Review of a minibinder against a Lachnospiraceae acetyltransferase

The target is an acetyltransferase of the isoleucine patch superfamily, from Lachnospiraceae.

Target sequence: MINTIKQILLKNHKLSLVFAYFYTHLFGLNRMKGKNRNQIHLKNCFMKNSQIKIKGRNNKIFADNQCVLSRCKINITGDNNKIFIGSRVSAVDCEIHIEDNNNLVWIGMGTHISGRTHLACMEGSKITIGERCLFSSDIVFRTGDSHSILDLQGKRINQSKDIRIEDHVWIGNKTIVTKGAKIAQDSIAATGAIVTEKFDEPNVILGGIPAKVIKRGINWDERRI

Starting binder sequence: MPDRFRTDEDLLAYVRRRYREEGREPTPEEQLWMLIKRHAQAGDDEMAERYVDQLEARFRASA

Predicted complex (target, then binder):
Amino acid sequence: MINTIKQILLKNHKLSLVFAYFYTHLFGLNRMKGKNRNQIHLKNCFMKNSQIKIKGRNNKIFADNQCVLSRCKINITGDNNKIFIGSRVSAVDCEIHIEDNNNLVWIGMGTHISGRTHLACMEGSKITIGERCLFSSDIVFRTGDSHSILDLQGKRINQSKDIRIEDHVWIGNKTIVTKGAKIAQDSIAATGAIVTEKFDEPNVILGGIPAKVIKRGINWDERRI
Amino acid sequence: MPDRFRTDEDLLAYVRRRYREEGREPTPEEQLWMLIKRHAQAGDDEMAERYVDQLEARFRASA
């Protein structure tokens, strides 16, 4: 019944906007703090048991049509940060943590996050995740180190760096992705990989600590075919 | 593959082709999302912000 009603409402845009609003703001047991100086745009987004906490101003959150977010946390401390959650994104137990100013977290449409995922973005950096990605659980992204590493002249050498996941990437359980990493289209990060650098070659499997290309010329499908 | 497009129109042509393979056209909002991503990933935050402003205007009109 409830799933059938949701399908009918998603085909009727005006009714689905009204239903999604009440679902997310009244019935979903969500907490949203810090809306006063910030913009939260949830369009046909179905959120439950989740929280948004913003300490700062001019931060913007966009969640597009048919997103389903369960037990997710968005914590922003700083100004001028942006979060984009594309249409049909489905996420469970995902935490987005932003510190400092001018950061971006982007989750492309159709991406599925299965559980216990932590996206930490700081110091004006960007996490961009492509379309139709599949994330397992116990995944950590970090664009920065929070503290300074200095050379012997006192100059900081560990600035935060972007993380870029292209479209149709499968990230296995317990994968860690650190600042400056890139995983190209149609690729896989194998279970337990620690991805620390840019991998521009598509259609590969990355594995190990630190991750390296362990197989080439592959693709993947979420279906058991 | 956004970093391989020379112009915004090249990106949008790619986006339209991808959506047509799925049997539909991308909405103005979907196109704006891809433009924002392109410029943000390229470090052109000024252009990304201009497209964010356009996206916000469309949300306000629909609210």
């Amino acid at each position: 019944m409830i799933n059938t009603i949701k399908q009918i409402l998603l085909k009727n845009h005006k009714l689905s906007l009204v239903f999604a609003y009440f679902y997310t703001h009244l019935f979903g047991l969500n907490r949203m703090k810090g809306k006063n100086r910030n913009q939260i745009h949830l369009k046909n987004c179905f959120m439950k048991n989740s929280q948004i906490k913003i300490k700062g101003r001019n931060n913007k959150i966009f969640a597009d049509n048919q997103c389903v977010l369960s037990r997710c946390k968005i914590n922003i401390t700083g100004d001028n940060n942006k979060i984009f959650i594309g249409s049909r994104v489905s996420a469970v137990d995902c935490e987005i943590h932003i510190e400092d100013n001018n950061n971006l977290v982007w989750i492309g449409m159709g991406t599925h996050i299965s559980g216990r995922t932590h996206l930490a973005c700081m110091e004006g950096s960007k996490i961009t995740i492509g379309e139709r990605c599949l994330f397992s659980s116990d995944i950590v992204f970090r664009t920065g180190d929070s503290h300074s590493i200095l050379d012997l002249q006192g100059k900081r050498i560990n600035q935060s760096k972007d993380i870029r996941i292209e479209d149709h990437v499968w990230i296995g359980n317990k994968t860690i992705v650190t600042k400056g990493a890139k995983i190209a289209q149609d690729s896989i990060a194998a279970t337990g990989a620690i991805v620390t650098e840019k991998f521009d070659e598509p259609n590969v499997i990355l594995g190990g600590i630190p991750a390296k290309v362990i197989k080439r010329g592959i693709n993947w499908d979420e279906r058991r075919i | 593959m956004p970093d391989r497009f020379r112009t915004d129109e090249d990106l949008l042509a790619y986006v339209r082709r991808r959506y047509r393979e799925e049997g539909r056209e991308p909405t103005p909002e979907e196109q704006l999302w891809m433009l924002i991503k392109r410029h943000a990933q390229a470090g052109d935050d000024e252009m990304a912000e201009r497209y964010v402003d356009q996206l916000e205007a469309r949300f306000r009109a629909s609210a």

All structures here are computed, and every effect on binding is a prediction rather than a measurement.

The first step makes E49D in the binder's third helix, and the variant ranks above the starting design for predicted binding. E49 forms salt bridges with target K60 and K82, whereas the shorter aspartate reaches only K82. Meanwhile binder E56 gains a hydrogen bond and packing with target H41, and binder R18 pairs with target E131. These gains may outweigh the lost bridge. E49D is carried forward.

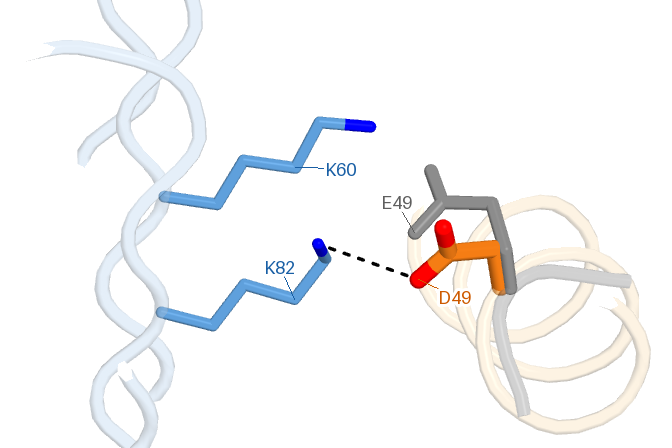
E49D beside target K60 and K82, with the old side chain in gray, the new one in orange and target residues in blue. Only one of the repeated predictions is pictured each time, with dashes for its possible hydrogen bonds; the discussion ignores those that don't recur across predictions.

Following K37G in the second helix, the target is expected to be bound far more weakly than by the best design so far. K37 lies against target W106 and pairs with target D167; with glycine, the binder cannot be placed reliably. Glycine removes the side chain and tends to destabilize helices, and either effect could be responsible. K37 stays.

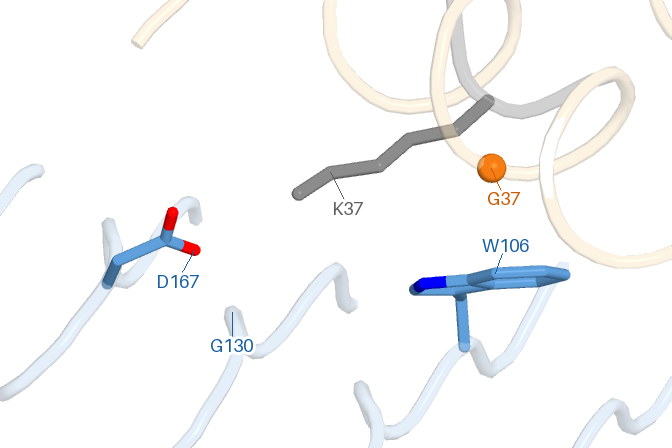
K37G with target W106, G130 and D167.

Combining K37I with F59L, in the third helix, gives a large loss in predicted affinity. Besides replacing the same lysine, this removes a ring that rests against target H41, K43 and F62. No dependable complex emerges, so the new contacts are unknown and the loss cannot be divided between the mutations. Neither is kept.

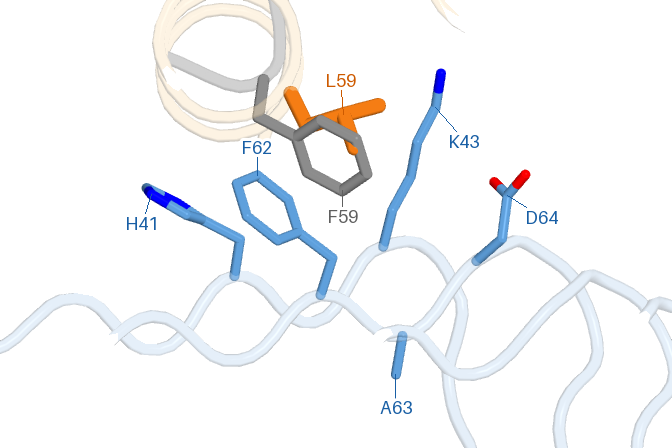
F59L, overlaid on the earlier design's bound position, with target H41, K43, F62, A63 and D64.

M34A, in the second helix, leaves predicted binding about as strong as before. The methionine only grazes target E131, and alanine makes no lasting contact, so there appears to be little to lose here. M34 is retained.

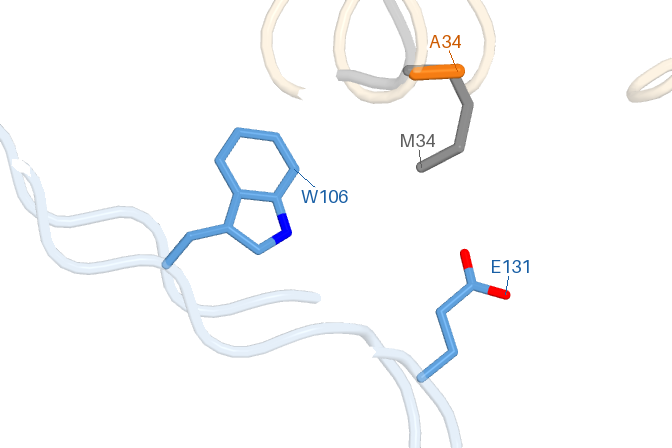
M34A with target W106 and E131.

Against the best design so far, Q41F in the second helix loses on predicted affinity. Q41 hydrogen-bonds to target T128 and lies against target R164. Phenylalanine contacts target W106 and T128, but its ring cannot supply that hydrogen bond. Binder R18 and K37 also lose their salt bridges, and binder I36 parts from target W106. The site seems better suited to a polar side chain, and Q41 stays.

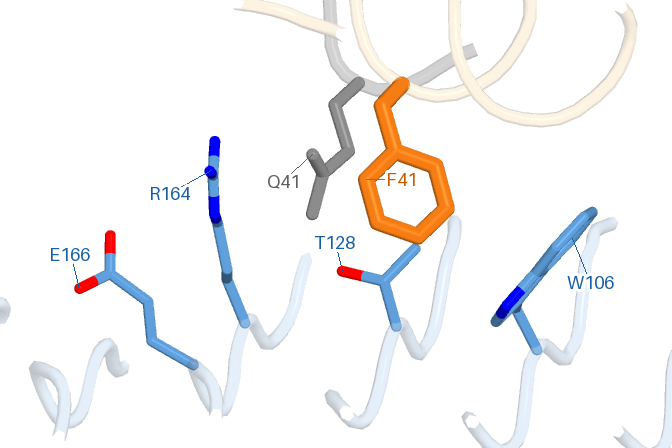
Q41F with target W106, T128, R164 and E166.

Compared with the best design so far, W33Y in the second helix ranks higher for predicted binding. Tryptophan covers target F62, D64, F84, I85, G86 and W106. Tyrosine keeps most of that packing and hydrogen-bonds to the backbone of target F62 and I85, while its own backbone bonds to target W106. Binder Y19 and E30 gain hydrogen bonds to target E131 and S87, respectively, although some contacts go, including the bridge from binder K37 to target D167. The smaller ring may let the helix seat better. W33Y is carried forward.

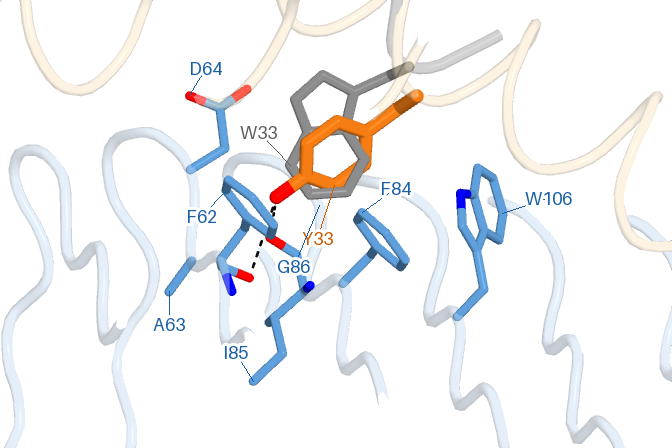
W33Y among target F62, D64, F84, I85, G86 and W106.

With R24H in a binder loop and F59Q, the target is predicted to be bound much less well. Histidine eases a like-charge approach to target R88, which it only brushes. Glutamine still meets target H41 and F62 but gives up the ring's contacts with target K43, A63 and D64, and binder E56 loses its hold on target H41. Lost packing is a plausible cause, though neither mutation is tested alone. Both are dropped.

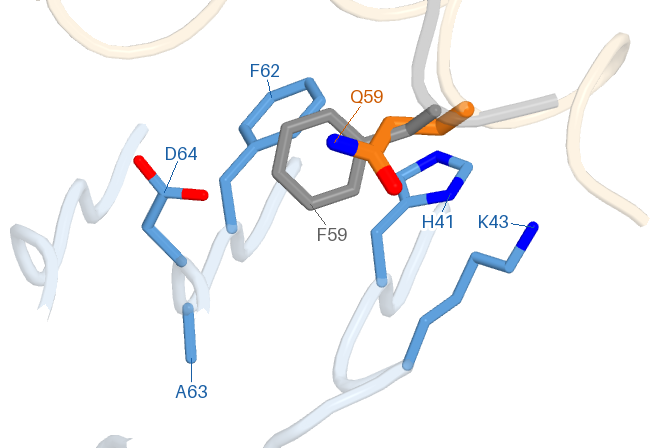
F59Q with target H41, K43, F62, A63 and D64.

The reversion D49E brings a large loss in predicted affinity. Glutamate again bridges to target K60 as well as K82, but binder E56 lets go of target H41, and binder F59 of target A63. This mirrors the first step and suggests that the longer side chain disturbs how the rest of the third helix sits. D49 stays.

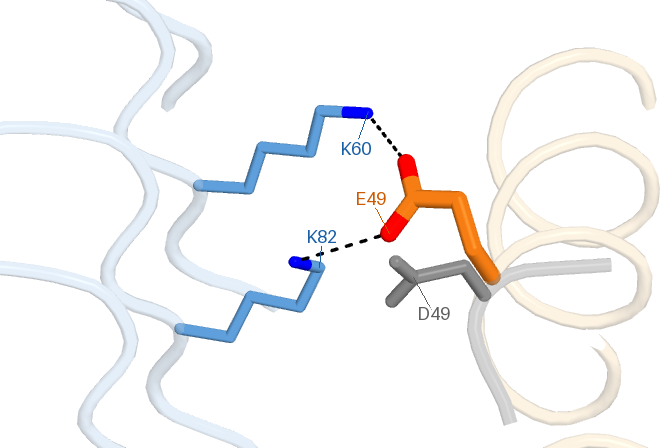
D49E with target K60 and K82.

Y33F together with M47E, in the third helix, makes the design a stronger binder in the model. Phenylalanine gives up the hydroxyl's bonds to the target backbone, adds packing against target F62 and preserves the backbone bond to target W106. Position 47 has no stable contact before or after. A plain ring may suit this largely hydrophobic patch, but an indirect contribution from E47 cannot be excluded. Both mutations are carried forward.

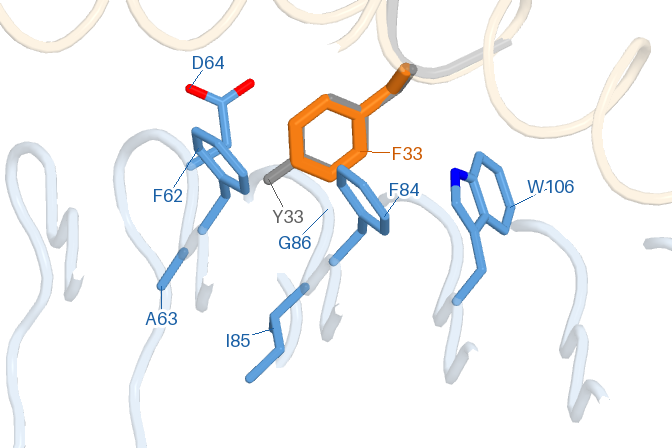
Y33F among target F62, D64, F84, I85, G86 and W106.

The pairing of R18E, in the first helix, with K37I loses heavily to the best design so far on predicted affinity. R18 bridges to target E131 while sitting near target R132, and K37 now rests on target W106 and T128. The variant has no reliable bound arrangement. Repulsion from target E131 and a branched residue in the helix are both possible causes. Neither mutation is kept.

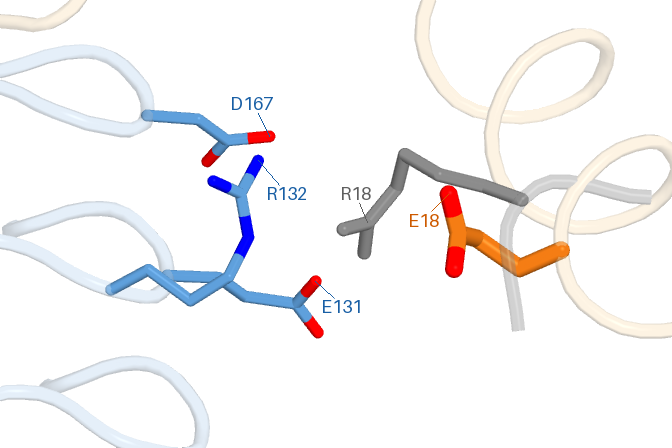
R18E, superimposed on the earlier design's bound position, with target E131, R132 and D167.

Set beside the best design so far, F33L ranks about equally for predicted binding. Leucine still touches target D64, F84 and W106 and keeps the backbone hydrogen bond, but no longer reaches target F62, I85 or G86. The ring's wider coverage thus appears dispensable. With no gain from the swap, F33 stays.

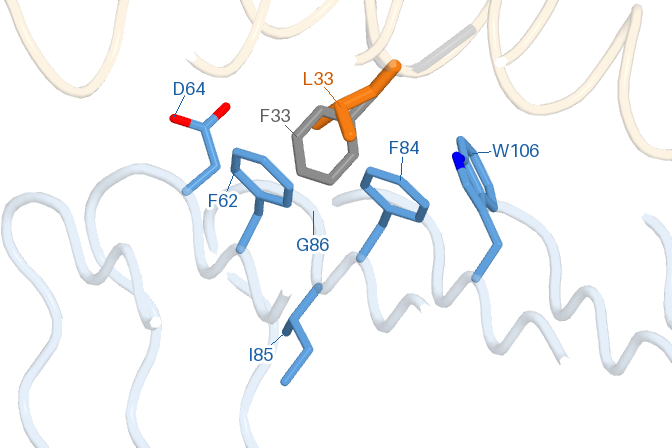
F33L among target F62, D64, F84, I85, G86 and W106.

After V52A and S62R, both in the third helix, binding is expected to be weaker. Valine contacts target F62, K82 and F84, and alanine falls short of F62. Arginine settles against target K43, which serine only skims. Among other shifts, the salt bridge from binder E22 to target R132 disappears. Thinner hydrophobic packing may explain the result, but the two effects are not separated. Both mutations are dropped.

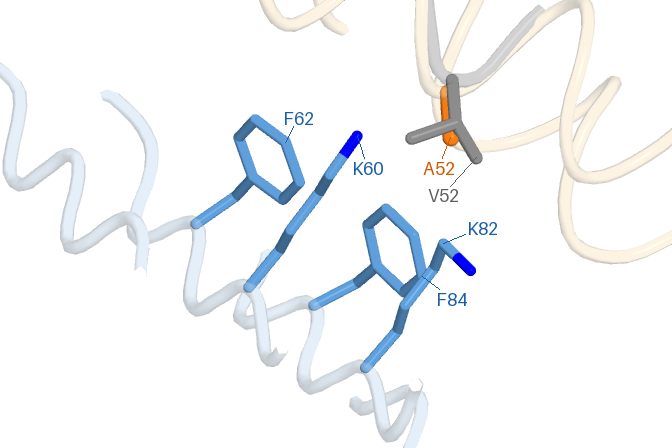
V52A with target K60, F62, K82 and F84.

The variant with V52Y and R60S shows a steep fall in predicted affinity. Its placement is too uncertain to read new contacts. Tyrosine may be too large for the space valine fills against target F62, K82 and F84. Binder R60, further along the same helix, has only glancing contact with target Q39 and H41, though its replacement could also matter. Neither is kept.

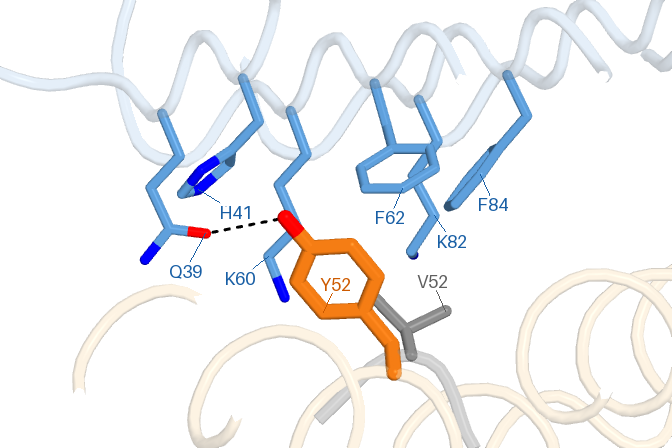
V52Y with target Q39, H41, K60, F62, K82 and F84.

E22R, in the first helix, together with F33V weakens predicted binding. E22 pairs with target R132; arginine bridges to target E131 instead and brings a positive charge beside R132, while binder R18 loses its own bridge to E131. Valine retains only the packing and backbone bond with target W106. Either the charge reversal or valine's poor fit to a helix could be the cost. Both are dropped.

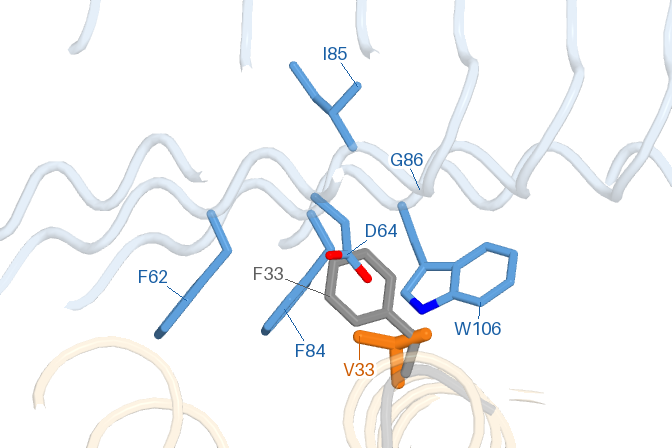
F33V among target F62, D64, F84, I85, G86 and W106.

Against the best design so far, D49S roughly ties on predicted affinity. Serine gives up the salt bridge to target K82 and makes no persistent contact of its own. Read alongside the glutamate results, this suggests that being short matters more here than being charged. D49 is retained.

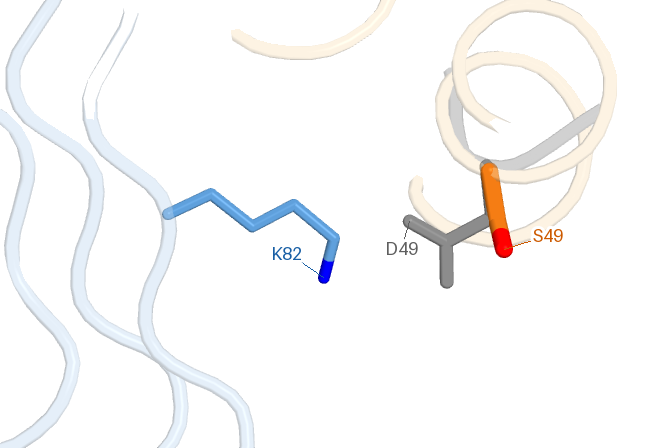
D49S with target K82.

F33S ranks about level with the best design so far for predicted binding. Serine loses the ring's packing, but keeps the backbone hydrogen bond to target W106 and bonds to it through the side chain too. That may compensate in part, although the contacts do not fully explain why so much packing can be spared. F33 stays.

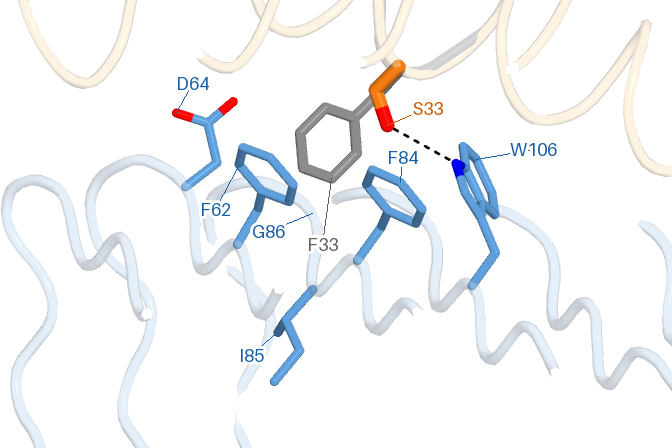
F33S among target F62, D64, F84, I85, G86 and W106.

Following S62W, the target should be bound about as well as before, according to the model. Tryptophan lies against target L17 and K43, which serine scarcely reaches. The extra contact brings no evident benefit, perhaps because the end of the helix is mobile. S62 is retained.

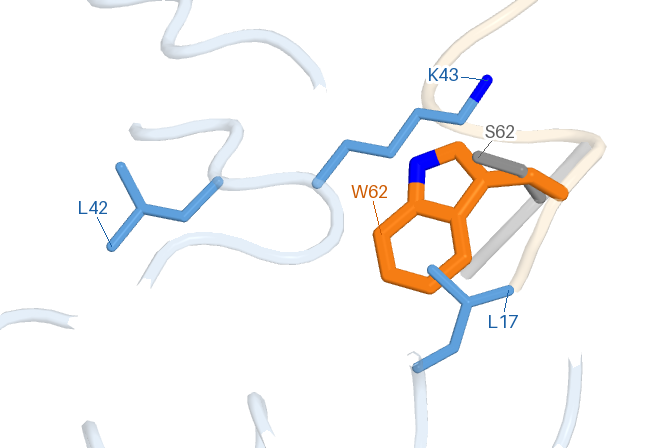
S62W with target L17, L42 and K43.

Y19V, in the first helix, combined with D49Q produces a large loss in predicted affinity. Y19 rests on target M109 and hydrogen-bonds to target E131, while D49 pairs with target K82; the variant yields no trustworthy complex. Valine lacks tyrosine's reach and hydroxyl, and glutamine restores the length of glutamate at position 49, so either could contribute. Neither is kept.

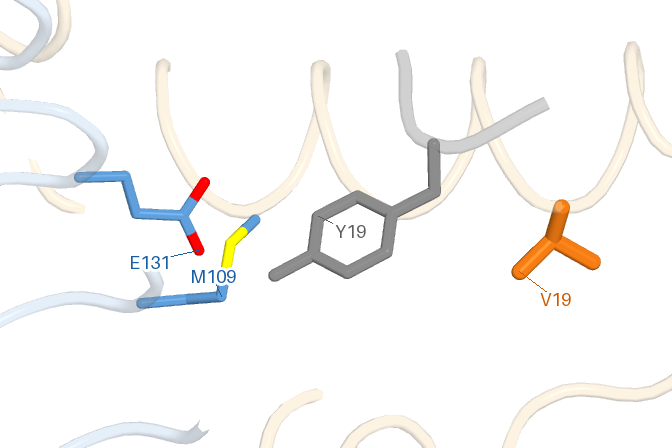
Y19V, overlaid on the earlier design's bound position, with target M109 and E131.

The best design overall comes from the Y33F and M47E step. It differs from the start by W33F, M47E and E49D, and ranks far above it for predicted binding.

Final binder sequence: MPDRFRTDEDLLAYVRRRYREEGREPTPEEQLFMLIKRHAQAGDDEEADRYVDQLEARFRASA

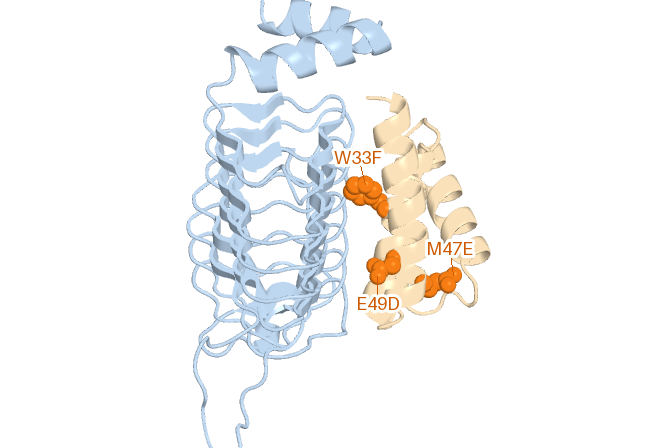
The whole final complex, with the target in pale blue, the binder in pale orange and the side chains that differ from the start as orange spheres.

The predictions favor a binder whose second and third helices cover target F62, F84 and W106. At binder position 33, tyrosine improves on tryptophan, and phenylalanine, leucine and serine perform alike in the final background. All four share a backbone bond to target W106, so seating of the helix may count for more than bulk. Single mutations support lysine over glycine at binder position 37, hydrogen-bonding glutamine over phenylalanine at 41, and a short aspartate or serine at 49, where glutamate goes with losing the contact between binder E56 and target H41.

With less certainty, because the evidence comes from paired mutations, the predictions favor the binder's medium-sized hydrophobic V52, its aromatic Y19 and F59, and the charges of R18 and E22 facing target E131 and R132. They argue against reversing those charges, removing those rings, shrinking or greatly enlarging position 52, or placing isoleucine at 37. Extra contact alone is a poor guide: tryptophan at binder position 62 and the additional salt bridge from E49 both add contacts, and neither improves predicted binding.